A tyrosine on one of the target's helices, with two leucines beside it, is the landmark of this site: an aromatic ring on a greasy patch. The target is a Stage 0 sporulation protein A homolog from Bacillota, possibly just one domain of it, and the binder is a nanobody.

Here is the target: MADKILVVDDEKEIADLVALYLENENYQVFKYYNGMDALRCIEQEDLDLAILDIMLPDISGLTLCRKIREKYTQEHAAADEDVIVHSGLVLNARTHECFLNEKPLSLTPTEFSILLILCRSKGEVVSSEELFHQIWKDEYYSKNNNTITVHIRHLRAKMGDSFEHPKYIKTVWGCGYKIENDC

And here is the starting nanobody, numbered sequentially: QVQLVESGGGSVQAGGSLRLSCAASGSISSINLMAWFRQAPGKGREGVAVIGINPRYADAVKGRFTISQDNAKNTLYLQMNSLKPEDTAMYYCAALVLIPFGGGFRLALYQIYWGQGTQVTVSS

In silico complex, binder last:
Amino acid sequence: MADKILVVDDEKEIADLVALYLENENYQVFKYYNGMDALRCIEQEDLDLAILDIMLPDISGLTLCRKIREKYTQEHAAADEDVIVHSGLVLNARTHECFLNEKPLSLTPTEFSILLILCRSKGEVVSSEELFHQIWKDEYYSKNNNTITVHIRHLRAKMGDSFEHPKYIKTVWGCGYKIENDC
Amino acid sequence: QVQLVESGGGSVQAGGSLRLSCAASGSISSINLMAWFRQAPGKGREGVAVIGINPRYADAVKGRFTISQDNAKNTLYLQMNSLKPEDTAMYYCAALVLIPFGGGFRLALYQIYWGQGTQVTVSS
Repeated sequence: MADKILVVDDEKEIADLVALYLENENYQVFKYYNGMDALRCIEQEDLDLAILDIMLPDISGLTLCRKIREKYTQEHAAADEDVIVHSGLVLNARTHECFLNEKPLSLTPTEFSILLILCRSKGEVVSSEELFHQIWKDEYYSKNNNTITVHIRHLRAKMGDSFEHPKYIKTVWGCGYKIENDC
Repeated sequence: QVQLVESGGGSVQAGGSLRLSCAASGSISSINLMAWFRQAPGKGREGVAVIGINPRYADAVKGRFTISQDNAKNTLYLQMNSLKPEDTAMYYCAALVLIPFGGGFRLALYQIYWGQGTQVTVSS
């Protein structure tokens, strides 16, 4: 039985090259140039691997990743939580790797943990106290709340995110921080 | 970051040979695949050959072109034999980084890096 591999990129020459490399009697390659066709393939086929560009013009990479996770949830529930994709942001909780717009970000363990917690909270607001408790497992003290604010400032700077016009990390005054759940 | 610099292009008569080189520098340990693309005037860019563990070739160049690499020198080569006028194009080196994400189901992203290109002209 041939392994089923999905390849998706709106830049046709790149998708074609990856498919060319994968020419093998043991593989069945499904090659598409847009997110809607890729989504249809995900729904219709039992895929073994998906190789995709998350910057597709019609469907966000987060939507494709969610559909993949939904289809394979029974087999991959814990693994699906290890990778988070949101509007060019890609986090791997297992490896602590982070990419923004296909470029690696060098985050401290604390910065990565904050970003991961906010991404996993599905658009809900997470207070500085809750972030502190999840990261350090220690009792929250009011004298330590500036620690989270400093890390958020550094994280925003590394992401090119702005306090005034945030794309990723939004401040909810008096409450905490959030990252929107979906595009 | 990965930087790629091509060389070895030029003009040659049909039936002739050229050898293209591509020097890679920067974060090269992360590269999974190296490839040659070409773009003829007024045409879209197309893949010519790709190498990871094994080489693969577009049908139009099979048997005439050979892709290879020297990992000690971080250099990719394309040996082009039996050149035809339709091989006239700007040739680009590319490096592909495949980023697998773990778990039971495998999801891989990729980044691609491009060289500036080297011109190959084949006269009849």

Every structure and every effect on binding that we discuss is computed, and none is measured.

At the start, the nanobody's Leu33, Val50 and Arg56 gather around that tyrosine, the target's Tyr21. Framework Arg45 forms a salt bridge with the target's Glu13, and CDR3 pairs its backbone with a target strand at Ala50 and Leu52. Each mutant is built on the best design so far, which we call the parent sequence, and the mutations are always in the nanobody.

## Mutant 1: positions 107 and 108

We begin with valine in place of Leu107 and leucine in place of Ala108. The mutant ranks higher and becomes the parent sequence. Val107 keeps the target's Leu52 and Cys65 and adds Ile68. Leu108 retains the backbone hydrogen bonds and now reaches the target's Leu49 and Ile51. Covering more hydrophobic surface probably helps, though the two mutations share the credit.

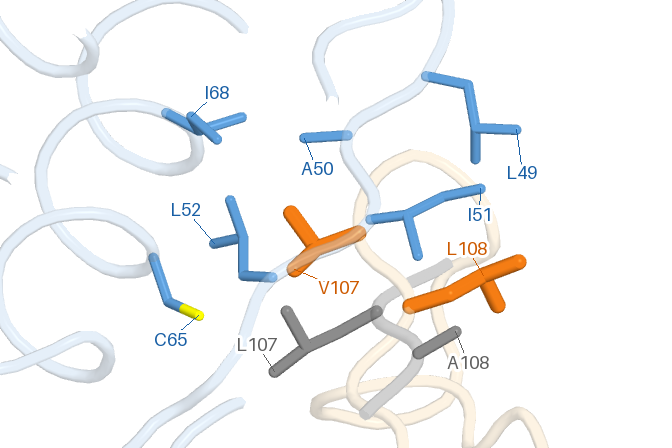
Val107 and Leu108 near the target's Leu49, Ile51, Leu52 and Ile68, with old side chains gray, new ones orange and target residues blue. Throughout, dashed lines are the polar contacts of just the one model drawn; only those that persist from model to model count as bonds in the text.

## Mutant 2: positions 30, 33 and 107

Now take glycine in place of Ser30, arginine in place of Leu33 and phenylalanine in place of Val107. Computed binding goes down sharply, and no reliable pose emerges. Ser30 only grazed the target, but Leu33 lay against its Tyr21 and Val107 among its hydrophobic side chains. Either the new charge or the bulky ring could be responsible.

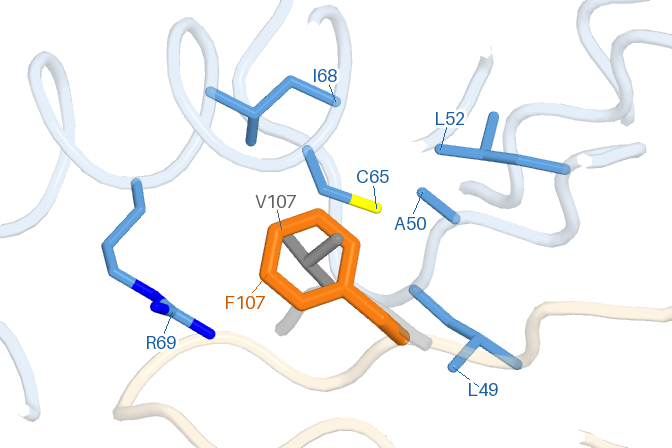
Phenylalanine in place of Val107, with the target's Leu52, Cys65 and Ile68.

## Mutant 3: positions 33, 106 and 109

With phenylalanine in place of Leu33, serine in place of Arg106 and valine in place of Leu109, the design ranks lower. Phe33 still meets the target's Tyr21. Ser106, however, loses arginine's hydrogen bond to the target's Leu47 backbone and its contact with Tyr72, while Val109 keeps Ile54 but loses Leu52 and Val83. The shorter side chains may leave the interface too thin.

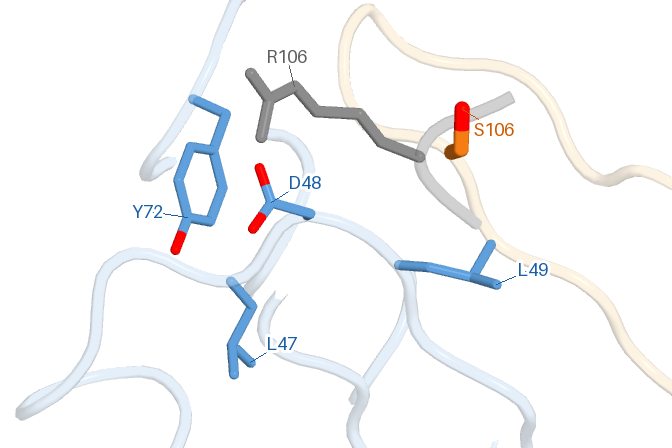
Serine in place of Arg106, with the target's Leu47 and Tyr72.

## Mutant 4: positions 101 and 102

Tyrosine in place of Phe101 and phenylalanine in place of Gly102 leave the ranking about level. Tyr101 adds the target's Val83 to Leu62 and Cys65, and Phe102 leans on its Arg69. Elsewhere, the nanobody's Ile99, Leu109 and Gln111 each lose a contact, so gains and losses may cancel. We keep the parent sequence.

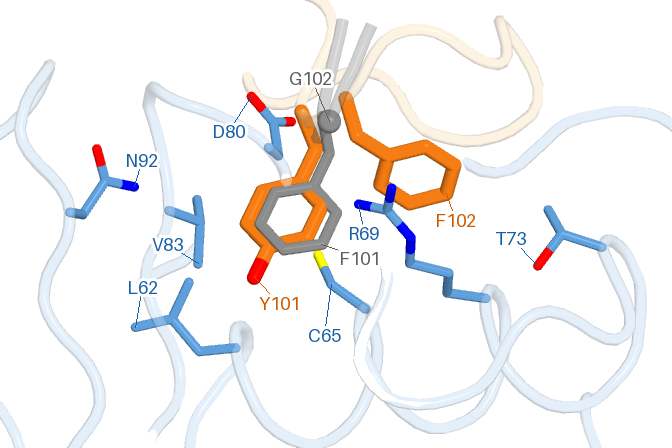
Tyr101 and Phe102, with the target's Leu62, Cys65, Arg69 and Val83.

## Mutant 5: positions 33, 50 and 101

Next come phenylalanine in place of Leu33, threonine in place of Val50 and leucine in place of Phe101. Computed binding goes down steeply. Phe33 adds the target's Leu17, and Leu101 trades its packing for a backbone hydrogen bond to the target's Arg69. But the nanobody's positions 50, 53 and 56 all lose their hold on Tyr21, and the Arg45 salt bridge breaks. That loosened grip on the helix probably outweighs the new contacts.

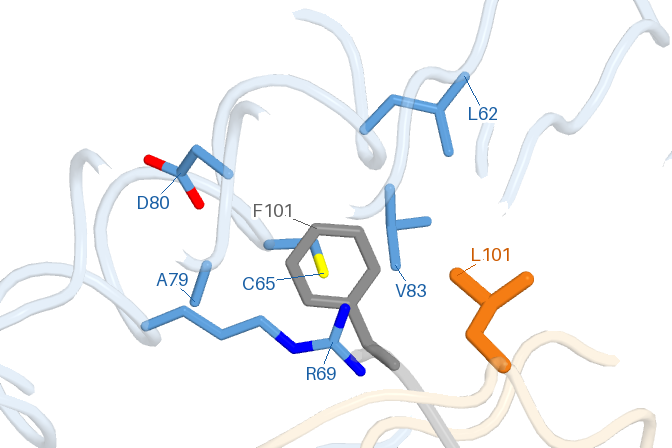
Leucine in place of Phe101, with the target's Leu62, Cys65 and Arg69.

## Mutant 6: positions 35 and 102

Put serine in place of Ala35 and phenylalanine in place of Gly102, and the mutant ranks lower. Ser35 touches the target's Leu17 as alanine did, and Phe102 only brushes its Asp82. The contacts explain little, although a hydroxyl beside a leucine may be a poor match.

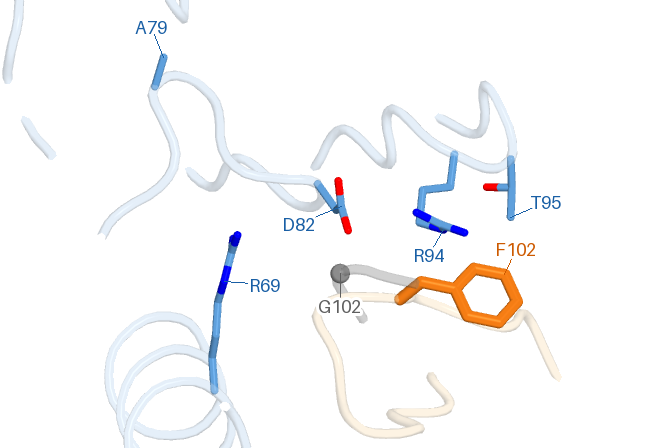
Phenylalanine in place of Gly102, with the target's Arg69 and Asp82.

## Mutant 7: positions 104 and 109

Here we have leucine in place of Gly104 and phenylalanine in place of Leu109. Computed binding hardly moves, and the parent sequence stays. Leu104 reaches the target's Arg69, where glycine had no stable partner. Phe109 keeps the target's Leu52 and Ile54 and exchanges Val83 for Gly61 and Leu62. Extra contact does not automatically pay.

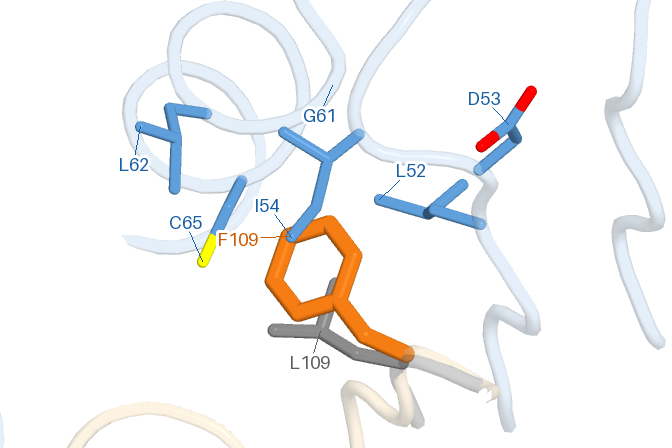
Phenylalanine in place of Leu109 near the target's Leu52, Ile54 and Leu62, with the old binder laid onto the new pose.

## Mutant 8: positions 105 and 109

With tyrosine in place of Phe105 and glycine in place of Leu109, the rank is essentially unchanged, and neither is kept. Both rings at 105 merely skim the target's Leu49. Gly109 gives up nearly all the packing on its Leu52, Ile54 and Val83, which suggests that this side chain contributes less than its contacts imply.

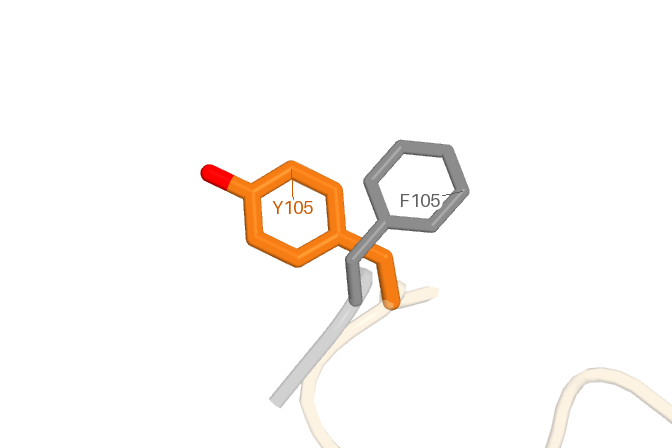
Tyrosine in place of Phe105, with no target residue near enough to draw.

## Mutant 9: positions 108 and 113

Lysine in place of Leu108, together with valine in place of Tyr113, ranks far lower, with no trustworthy placement on the target. Tyr113 made only glancing contact, whereas Leu108 covered the target's Leu49 and Ile51 in the middle of the strand pairing. A charge on that oily surface is the likelier culprit.

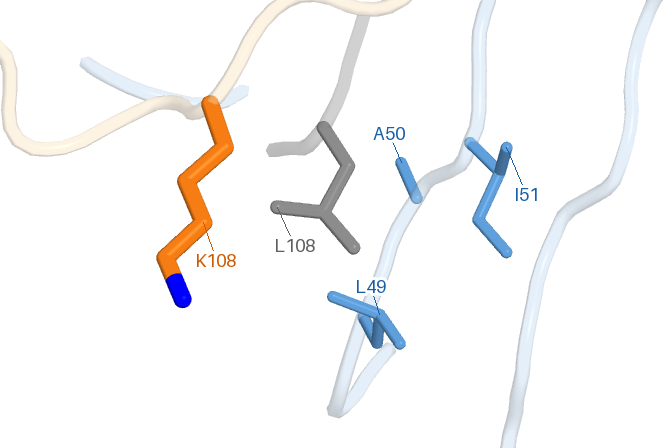
Lysine in place of Leu108, laid onto the earlier pose beside the target's Leu49, Ala50 and Ile51.

## Mutant 10: positions 33 and 104

Consider valine in place of Leu33 and arginine in place of Gly104. Computed binding goes down a long way, and the pose becomes uncertain. Valine may be too short to reach the target's Tyr21 as leucine did. Arginine, at a previously unengaged position, could be repelled by the target's Arg69. We cannot separate the two.

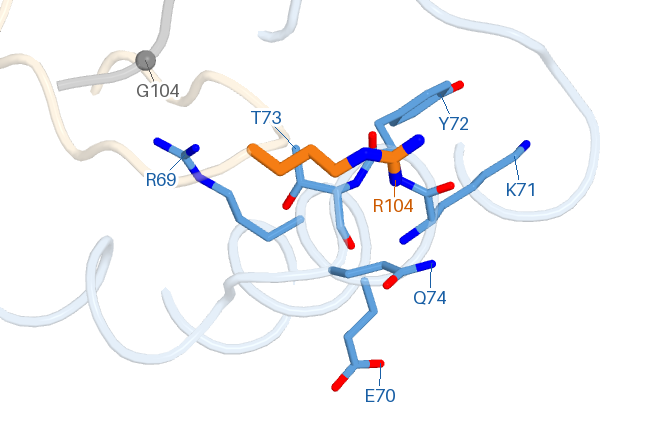
Arginine in place of Gly104, laid onto the earlier pose near the target's Arg69, Lys71 and Tyr72.

## Mutant 11: positions 50 and 102

This mutant has tyrosine in place of Val50 and alanine in place of Gly102. It ranks much lower and yields no dependable complex. Val50 nestled against the target's Leu17, Leu20 and Tyr21, where a large ring plausibly has no room. Gly102 scarcely touched the target, though losing its flexibility could matter too.

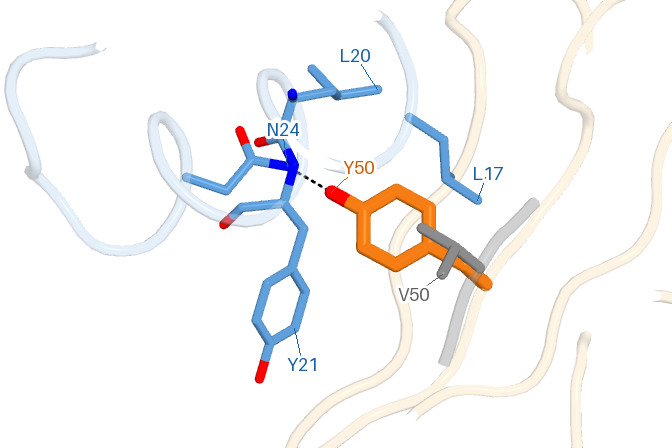
Tyrosine in place of Val50, with the target's Leu17, Leu20 and Tyr21.

## Mutant 12: positions 54 and 110

With threonine in place of Asn54 and leucine in place of Tyr110, computed binding goes up, giving us a new parent sequence. Position 54 just grazes the target's Tyr21 either way. Tyr110 hydrogen-bonded to the target's Asp9 and touched its Ile14, Ile51, Leu52 and Asp53, yet leucine keeps only the backbone bond to Leu52. The contacts do not explain the gain; perhaps the ring was crowded.

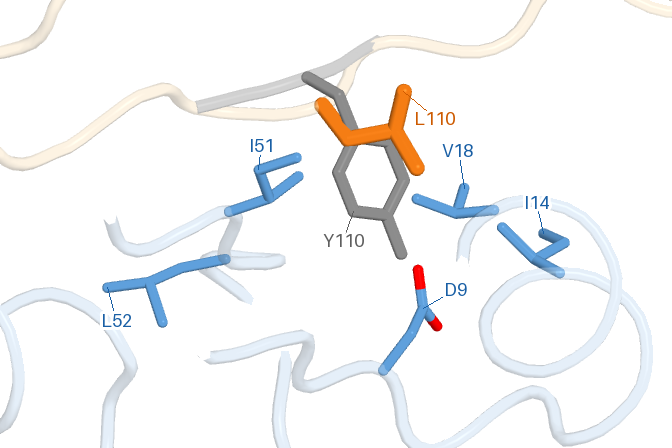
Leucine in place of Tyr110 near the target's Asp9, Ile14 and Leu52, with the old binder laid onto the new pose.

## Mutant 13: positions 33, 101 and 105

We now try phenylalanine in place of Leu33 and leucine in place of both Phe101 and Phe105. The result ranks lower. Phe33 stays on the target's Tyr21 and position 105 remains peripheral, while Leu101 gives up the packing on its Leu62 and Cys65 with little in return. Every mutant carrying Phe33 has fallen, but always alongside other mutations.

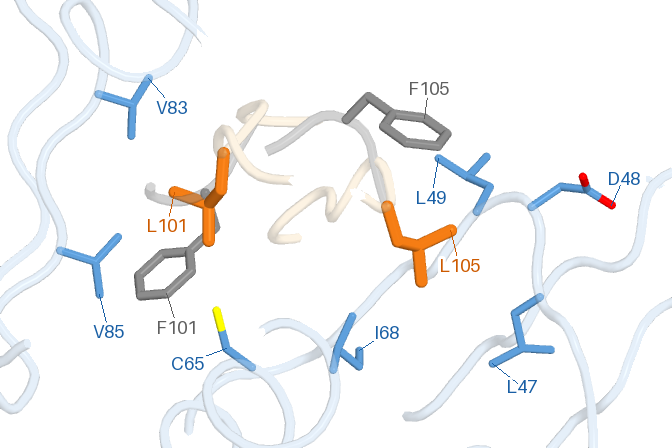
Leu101 and Leu105 near the target's Leu49, Cys65 and Val83, with the old binder laid onto the new pose.

## Mutant 14: positions 56, 101 and 109

Take glutamine in place of Arg56, leucine in place of Phe101 and isoleucine in place of Leu109. Computed binding goes up, and all three enter the parent sequence. Gln56 keeps the target's Leu20 and Tyr21, swapping a hydrogen bond to the Glu23 backbone for one to Asn24, an amide like itself. Leu101 moves onto the target's Val83 and Val85 and bonds through its backbone to Arg69. Ile109 stays on the target's Ile54.

The nanobody's Thr54 and Phe105 also gain hydrogen bonds, to the target's Glu25 and Arg69 respectively. Since Leu101 appeared in two lower-ranking mutants, its value seems to depend on context.

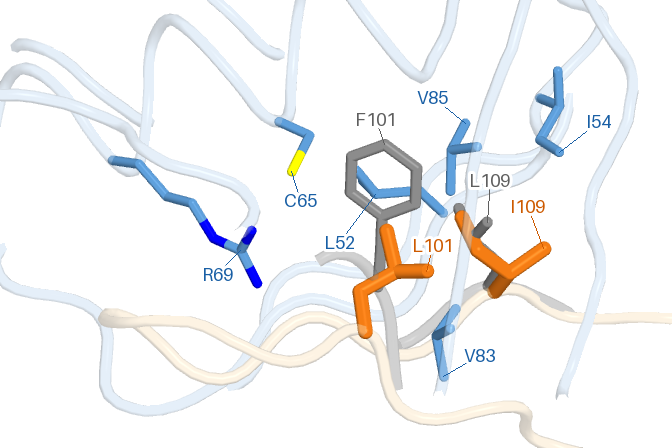
Leu101 and Ile109 near the target's Ile54, Arg69, Val83 and Val85, with the old binder laid onto the new pose.

## Mutant 15: positions 56 and 111

Arginine in place of Gln56 and proline in place of Gln111 make a mutant that ranks far lower. Arg56 leaves the target's Asn24 for the Glu23 backbone, and the hydrogen bonds from the nanobody's Thr54 and Phe105 vanish. Pro111 still touches the target's Phe99, but its rigid backbone may strain CDR3 beside the strand pairing.

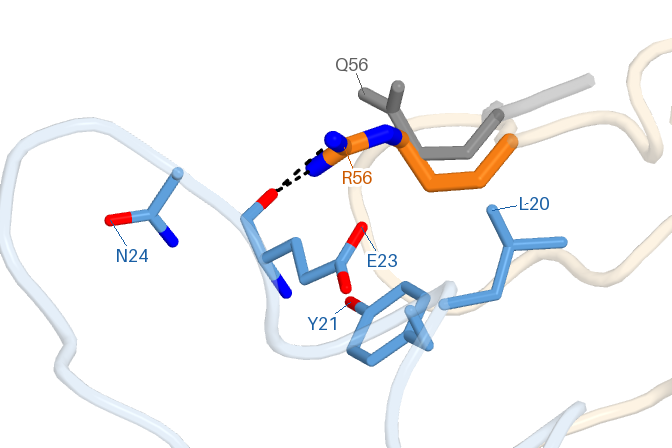
Arginine in place of Gln56, with the target's Tyr21, Glu23 and Asn24.

## Mutant 16: positions 56 and 108

When arginine in place of Gln56 is paired with glycine in place of Leu108, computed binding goes down. Arg56 loses the target's Asn24 and Leu20. Gly108 preserves the backbone bonds but uncovers the target's Leu49 and Ile51. Both losses are plausible causes, and neither is isolated.

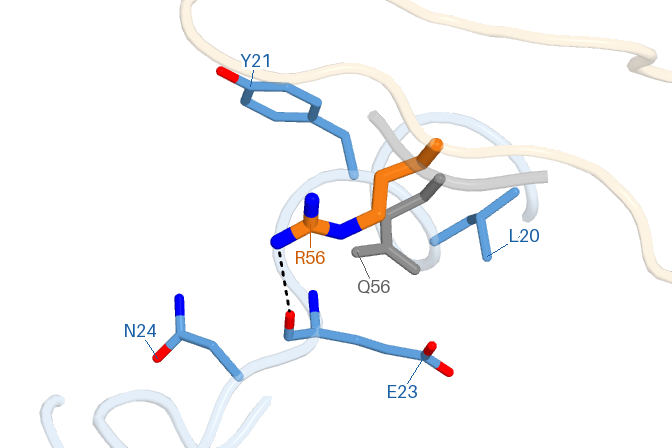
Arginine in place of Gln56, beside the target's Leu20, Tyr21, Glu23 and Asn24.

## Mutant 17: positions 27 and 110

Phenylalanine in place of both Ser27 and Leu110 ranks lower. Position 27 has no lasting target contact before or after. Phe110 recovers the packing tyrosine had on the target's Asp9, Ile14, Ile51, Leu52 and Asp53. Again the ring goes with the lower rank, perhaps because it crowds the site or shields the aspartates from water.

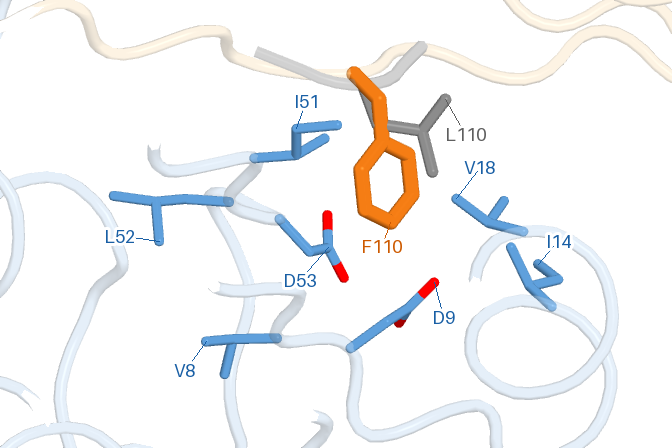
Phenylalanine in place of Leu110, with the target's Asp9, Ile14, Ile51 and Asp53.

## Mutant 18: positions 110 and 113

With alanine in place of Leu110 and phenylalanine in place of Tyr113, computed binding goes down. Ala110 keeps the backbone bond to the target's Leu52. Phe113 loses tyrosine's faint contacts, and the nanobody's Gln111 slips off the target's Phe99. These small differences leave the cause unclear, though alanine may underfill the space.

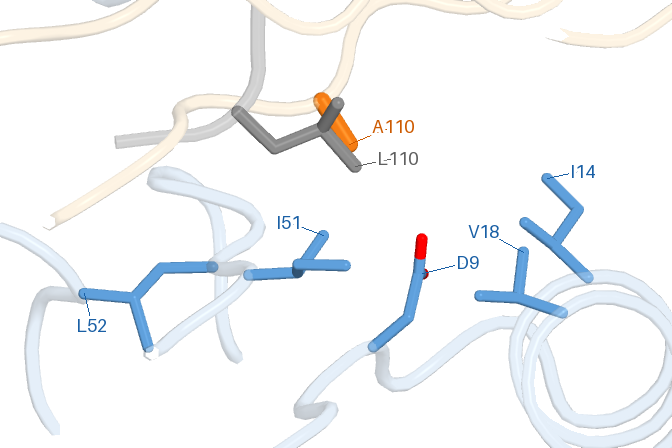
Alanine in place of Leu110, with the target's Ile14, Ile51 and Leu52.

## What this target wants

The best design is mutant 14, which carries forward the mutations of mutants 1 and 12. It ranks far higher than the start, and its predicted interface is confident.

Its sequence is: QVQLVESGGGSVQAGGSLRLSCAASGSISSINLMAWFRQAPGKGREGVAVIGITPQYADAVKGRFTISQDNAKNTLYLQMNSLKPEDTAMYYCAALVLIPLGGGFRVLILQIYWGQGTQVTVSS

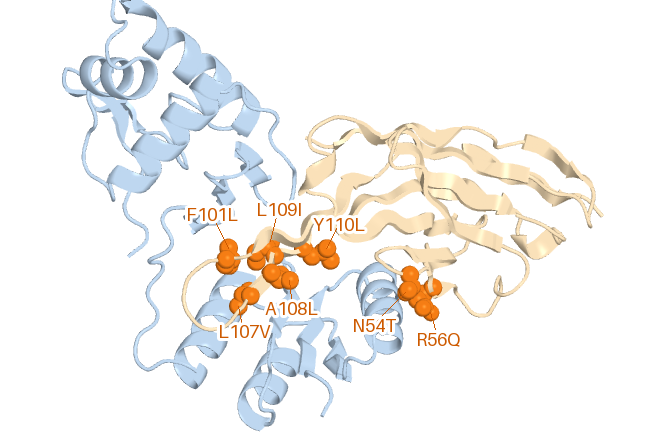
The final complex, with the target pale blue, the nanobody pale orange and the side chains that differ from the start as orange spheres.

The predictions favor a binder that holds two surfaces. On the target's strand, the nanobody's positions 106, 108 and 110 make backbone hydrogen bonds to Ala50 and Leu52. Moderate aliphatic side chains suit this stretch: valine at 107, leucine at 108 to cover the target's Leu49 and Ile51, and leucine at 110. Position 109 appears tolerant, while Leu101 and Phe105 extend the interface toward the target's Arg69.

On the helix, the predictions favor the nanobody's Leu33 and Val50 against the target's Tyr21, with neutral polar Thr54 and Gln56 bonding to its Glu25 and Asn24. Framework Phe37 and Trp114 cover the target's Ile14, and Arg45 pairs with its Glu11 and Glu13.

Because the mutations came in groups, the warnings are inferences. The predictions argue against replacing the nanobody's Leu33 or Val50, and against a charge or glycine at 108, rings at 107 or 110, arginine at 56 and proline at 111. They favor side chains that fit this site over those that simply touch more of it.